User: The target is a carboxypeptidase regulatory-like domain-containing protein from Planctomycetia.

Target sequence: MGKICLAAVCLLLAGCGGRAADQPELGTVSGVVTLDGQPLANADLLFQPAAGRPSTGQTDESGRYSLTYSAKATGAKVGDHQVRITTYRPNRDPKDPGSPEAPEKLPARYHSKTELTAQVKPGKNDKPFDLTSK

Starting minibinder: EVSVEALFELLYLLEERGVDYSEIRKIFEKYGSSVSAEQFIFIILDYLRGEIDEDEAREDFEFFISTHPNGRYYFYYALEELRELLEELQ

The predicted pose of the binder on its target:
Amino acid sequence: MGKICLAAVCLLLAGCGGRAADQPELGTVSGVVTLDGQPLANADLLFQPAAGRPSTGQTDESGRYSLTYSAKATGAKVGDHQVRITTYRPNRDPKDPGSPEAPEKLPARYHSKTELTAQVKPGKNDKPFDLTSK
Amino acid sequence: EVSVEALFELLYLLEERGVDYSEIRKIFEKYGSSVSAEQFIFIILDYLRGEIDEDEAREDFEFFISTHPNGRYYFYYALEELRELLEELQ
């Protein structure tokens, strides 16, 4: 059953040329994240467009990030995004008690109840986030 | 080094048994973050929709696994739990 469904989907996409229409226009996205004025290292960012695949990034020790869309494409879809920023990491190896989780440092308004948005334009986008703990 | 072919065979079998992606998402979230779970779920969806082929999906998985903290460990345990889920449905 899955073989038939996959073949039908492939035929439909090949027949209508939808794959070409489904290739997104991307803009490159980078910036600096701070928390209470200090660079926020090791934070994960997710830019969720209205539909389809999000772009993600991770801040370095200086709080800098850049977004990746896929293995071969950087940036994010052009358009409006909801942005989530988190510092939480689960226990890296749940079978090793010496591998502790990293706690969430950010208020919910930056992740689970995000108020953050960003508009991505074609070309280069600088999107800093100056976050506050309170 | 990561067997993406084993993942897609497993996902195909789970789909045949009626497992939806919300259940699969929860498993990925258990061992990673909500951000990493979204990365993997959308790669899977893009492949099944025909937006990317198997080679592109493999490249995306390997890239994100190699750049994510604990990526290989996280992926290994998520696969083990997905396999256990399939066995429960047999």

All structures and binding outcomes here are computed, not measured.

The first trial is S34E, at a binder serine that grazes target R84. In the model, does it tighten or loosen the complex?

Advisor: Neither; the modelled complex is about as tight. E34 forms a salt bridge with target R84 and rests against T86, with a shift in pose. These contacts bring no evident benefit, and the starting sequence remains the working design.

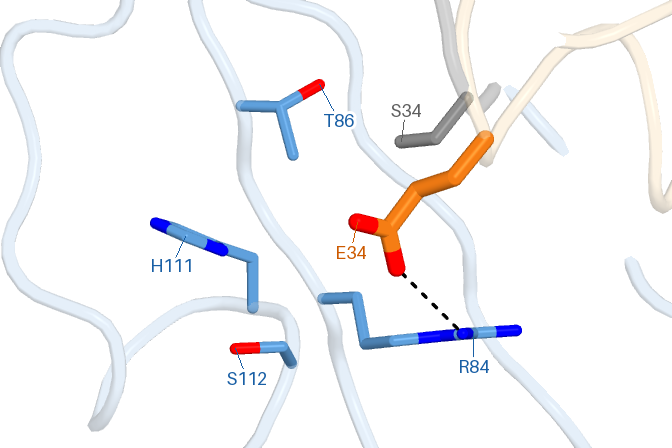
S34E near target R84 and T86, with the old side chain gray, the new one orange and target residues blue. In every panel, a dashed line is a polar contact in that particular model; a bond that most other predictions lack is treated as absent in the text.

User: Next, S34I comes with Y77F, whose tyrosine brushes target D93 and K95. Is predicted binding weaker or stronger?

Advisor: Neither, so both are set aside. I34 skims target L46, R84 and S112, F77 has no lasting contact, and binder E38 loses its salt bridge to R84. Position 34 seems tolerant, perhaps because it is peripheral.

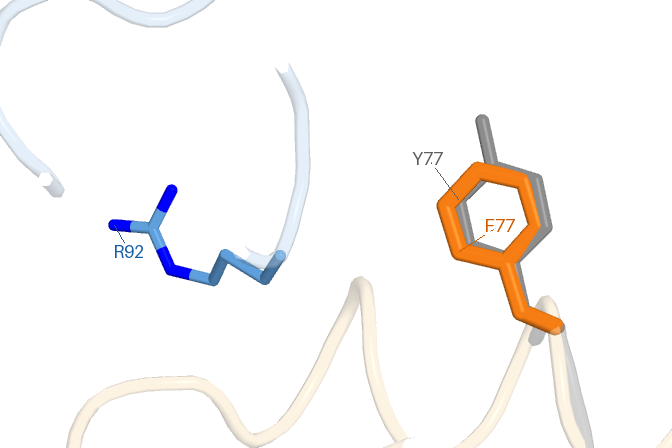
Y77F near target R92, with the old binder overlaid on the new pose.

User: Binder E38 lies against target L46 and pairs with R84, while binder F42 covers target G52, R53 and P54. Which way does predicted binding move with E38K and F42Q?

Advisor: Sharply downward. The pose shifts, K38 keeps L46 but puts positive charge beside R84, and Q42 keeps R53 and P54 but leaves G52. Repulsion and lost aromatic packing are both plausible causes.

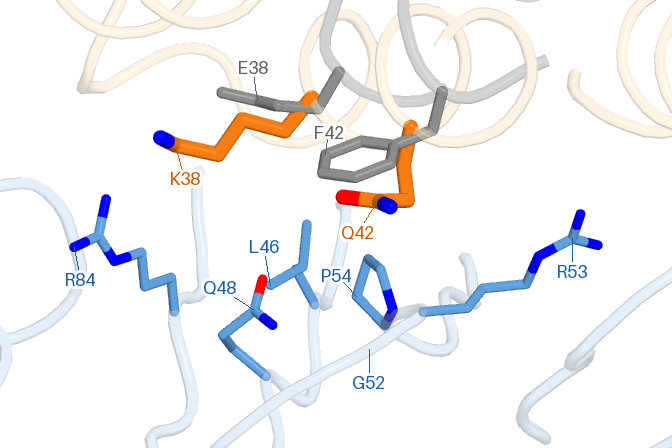
E38K and F42Q with target L46, G52, R53, P54 and R84.

User: Binder Y12 grazes target M1 and G2, and binder E59 forms a salt bridge with target K72. Is Y12L with E59N predicted to at least equal the working design?

Advisor: Yes, it matches it, without replacing it. L12 makes no steady contact, and N59 only brushes target A71 and K72. That salt bridge appears dispensable here.

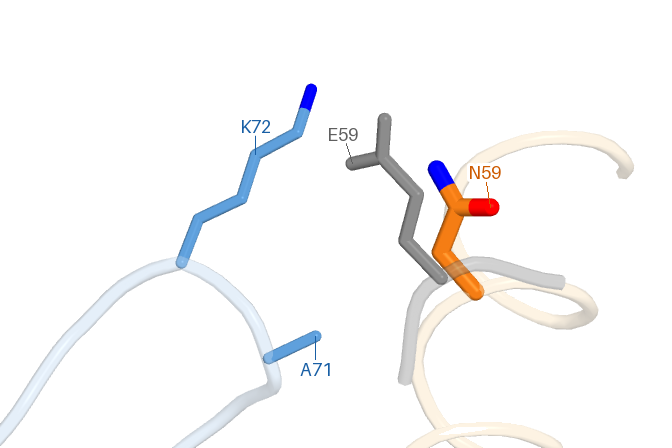
E59N beside target A71 and K72.

User: Binder H68 sits in a loop, with no steady target contact. Can I order H68L without expecting to lose binding?

Advisor: Yes, predicted binding improves, and H68L joins the working design. Leucine makes no steady contact either, but binder P69 now packs against target R92, and binder Y74 hydrogen-bonds to that residue's backbone. The swap may act indirectly, by settling the loop.

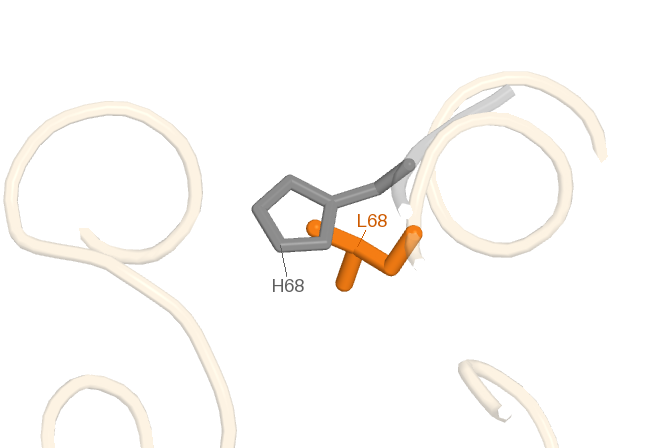
H68L, with no target residue close enough to draw.

User: Binder S34 now grazes target R84 and T86, and P69 rests on target R92. Do S34H and P69E tighten or loosen the modelled complex?

Advisor: They loosen it. H34 packs against and hydrogen-bonds to R84, while E69 stays on R92 and adds a salt bridge. These favorable-looking contacts don't explain the loss, and neither swap can be singled out.

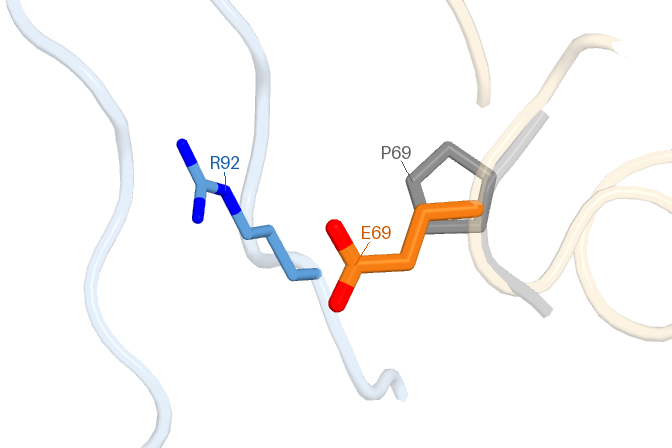
P69E beside target R92.

User: Binder E59 pairs with target K72, while binder Y73 currently has no steady partner. Is predicted binding weaker or stronger with E59Y and Y73E?

Advisor: Weaker. Y59 trades the salt bridge for packing on target A71 and K72, and E73 just reaches P94. Binder D60 stops packing on target S70, and binder P69 leaves R92. A bulky ring at 59 may disturb the fit, though Y73E could contribute.

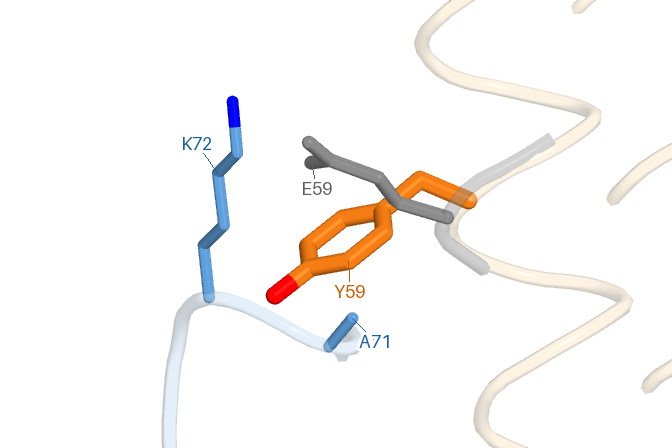
E59Y beside target A71 and K72.

User: Binder F42 covers target Q48, G52, R53 and P54, and binder E51 has no steady contact. Where do F42Y and E51R take predicted binding?

Advisor: Nowhere; it stays flat, and neither is kept. Y42 covers the same patch, R51 finds no partner, and binder Y74 loses hold of target R92. Either aromatic ring seems to suit position 42.

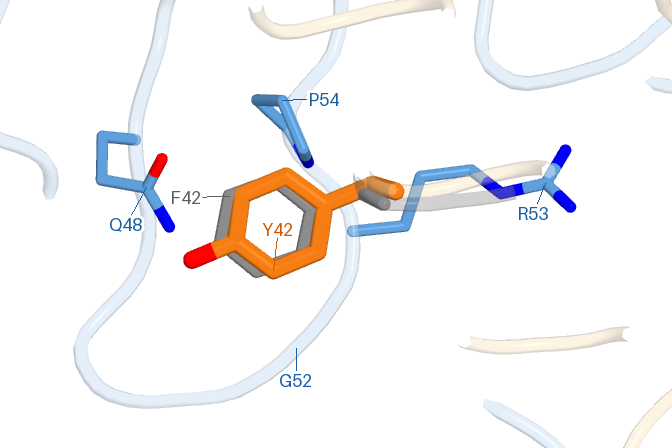
F42Y against target Q48, G52, R53 and P54.

User: Binder D60 forms a salt bridge with target R53, packs on S70 and hydrogen-bonds to the A71 backbone. Does D60Q hold its own against the working design?

Advisor: No, it is predicted to fall far short. Q60 still touches all three, but a neutral hydrogen bond replaces the salt bridge. The pose shifts, and binder P69 and Y74 lose target R92, despite new packing elsewhere. This site probably needs aspartate's charge, its short reach, or both.

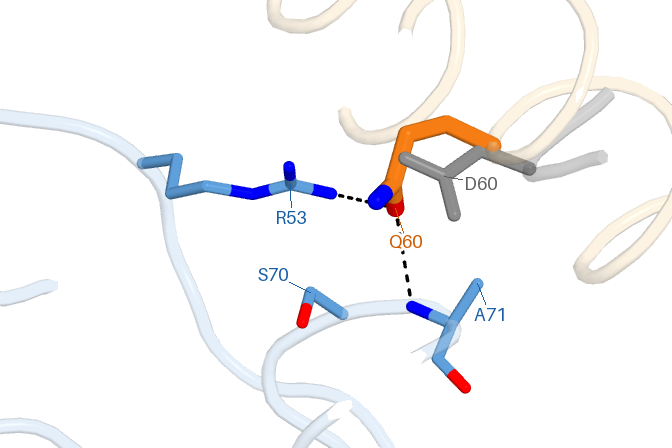
D60Q among target R53, S70 and A71.

User: Binder Y77 now rests on target P94. Can I order Y77F alone without expecting a loss?

Advisor: Yes, predicted binding holds steady, though the working design keeps tyrosine. F77 leaves P94 and only grazes target R92, suggesting that the hydroxyl and the P94 contact matter little.

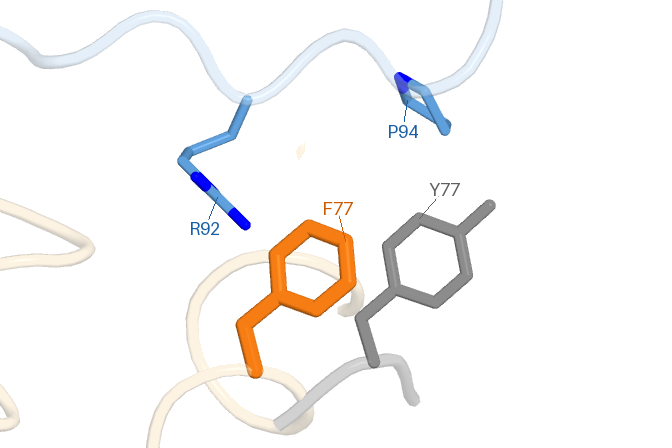
Y77F near target R92 and P94.

User: Does E59H, replacing the binder's partner for target K72, tighten or loosen the modelled complex?

Advisor: It loosens it. H59 packs on target A71 without the salt bridge, and binder P69 slips off R92. Since asparagine was tolerated earlier and the tyrosine variant also suffered, ring shape may matter more than lost charge.

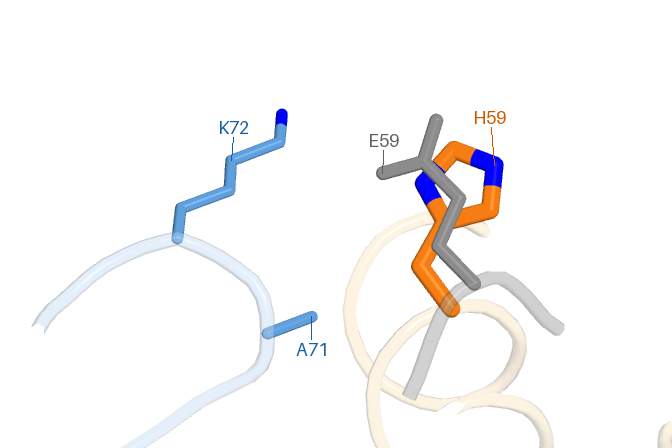
E59H beside target A71 and K72.

User: Binder P69 lies against target R92, and Y77 against target P94. Is predicted binding weaker or stronger with P69Q and Y77R?

Advisor: Stronger, and both enter the working design. The pose shifts: Q69 packs on target N91, R77 has no steady contact, and binder N70 settles against target P94. A better fit along this target loop may be responsible, but neither swap is tested alone.

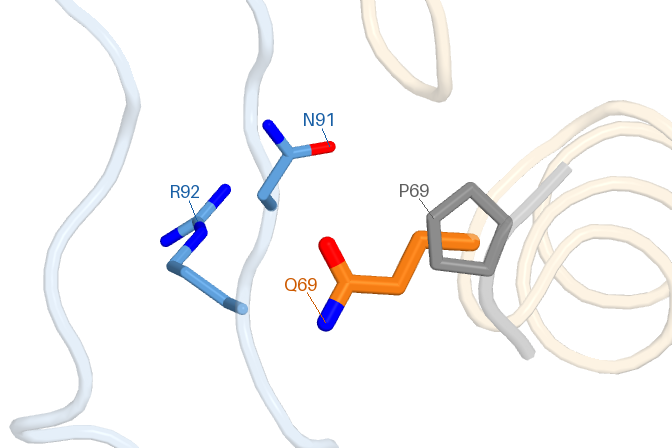
P69Q near target N91 and R92.

User: Binder F42 still covers target Q48, G52, R53 and P54. Which way does F42Y alone move predicted binding?

Advisor: It stays level, so phenylalanine remains. Y42 keeps all but Q48, again suggesting that the ring does the work and the hydroxyl adds little.

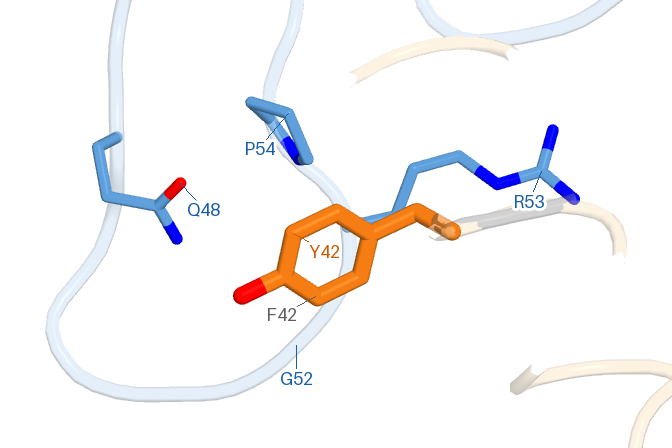
F42Y with target Q48, G52, R53 and P54.

User: Binder D46 forms a salt bridge with target R53. Is D46E predicted to be at least as good as the working design?

Advisor: No, it falls short. E46 keeps the bridge and adds packing on R53, but the pose shifts. Binder N70 and Y73 lose target P94, and N70 loses its hydrogen bond to the R92 backbone. The extra methylene probably changes how the binder sits.

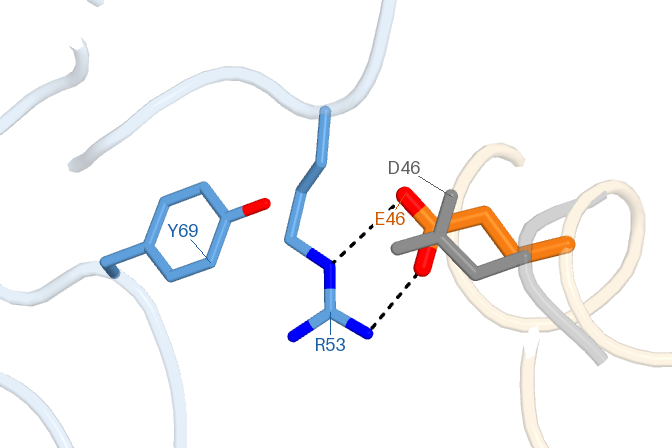
D46E near target R53 and Y69.

User: Binder I52 brushes target R53, and binder Y74 hydrogen-bonds to the backbone of target R92. Can I order I52L with Y74I and expect to keep binding?

Advisor: No, predicted binding drops. L52 still brushes R53, but I74 has no steady contact. In the shifted pose, binder Q69 and Y73 pick up target R89 and R92, while N70 loses R92 and both N70 and Y73 leave P94. Removing tyrosine's hydrogen bond may contribute, though the swaps aren't separated.

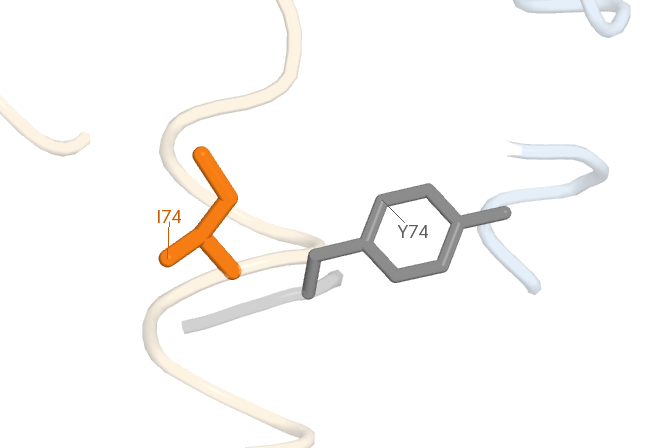
Y74I, with the old binder overlaid on the new pose and no target residue close enough to draw.

User: Binder D46 pairs with target R53, which I52 grazes. Do D46E and I52W together tighten or loosen the modelled complex?

Advisor: They loosen it greatly, and the pose is too uncertain to assign contacts. D46E is already unfavorable alone; a bulky tryptophan may add crowding near R53.

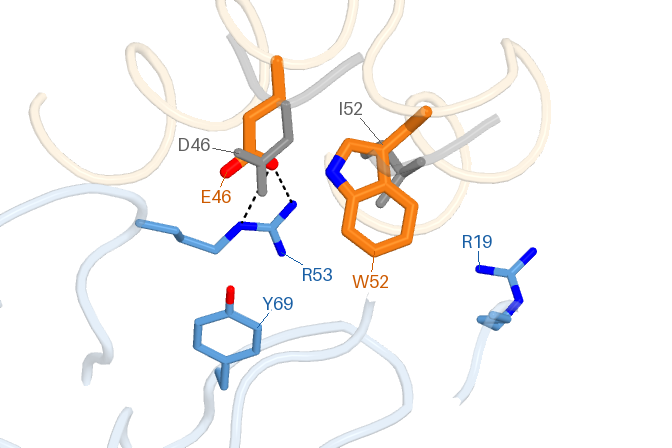
D46E and I52W with target R19, R53 and Y69.

User: Which design is best overall, and what does this target want?

Advisor: The best carries H68L, P69Q and Y77R. Its predicted binding is far better than the start's, with a confidently modelled interface.

Final sequence: EVSVEALFELLYLLEERGVDYSEIRKIFEKYGSSVSAEQFIFIILDYLRGEIDEDEAREDFEFFISTLQNGRYYFYRALEELRELLEELQ

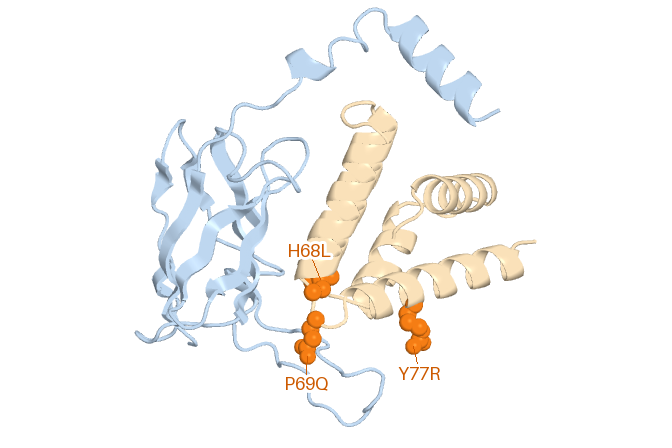
The final complex, with the target pale blue, the binder pale orange and side chains that differ from the start as orange spheres.

The predictions favor short acidic side chains, binder D46 and D60, around target R53, and an aromatic ring at binder 42 over target G52 to P54. They favor keeping binder E38 opposite target R84, though it changed only alongside F42. Binder V35 and Q39 meet the target's strands around T56, and F63 and F64 pack near target T68, but these remain untested.

Along target N91 to P94, the favored arrangement uses binder Q69, N70 and Y74 as polar or hydrogen-bonding partners and Y73 for packing, with L68 apparently helping indirectly. Binder positions 34 and 77 look more permissive.

The predictions argue against lengthening D46, replacing D60 with glutamine, putting rings at 59, or combining a positive charge at 38 with loss of the ring at 42. An added salt bridge alone is no assurance of better predicted binding.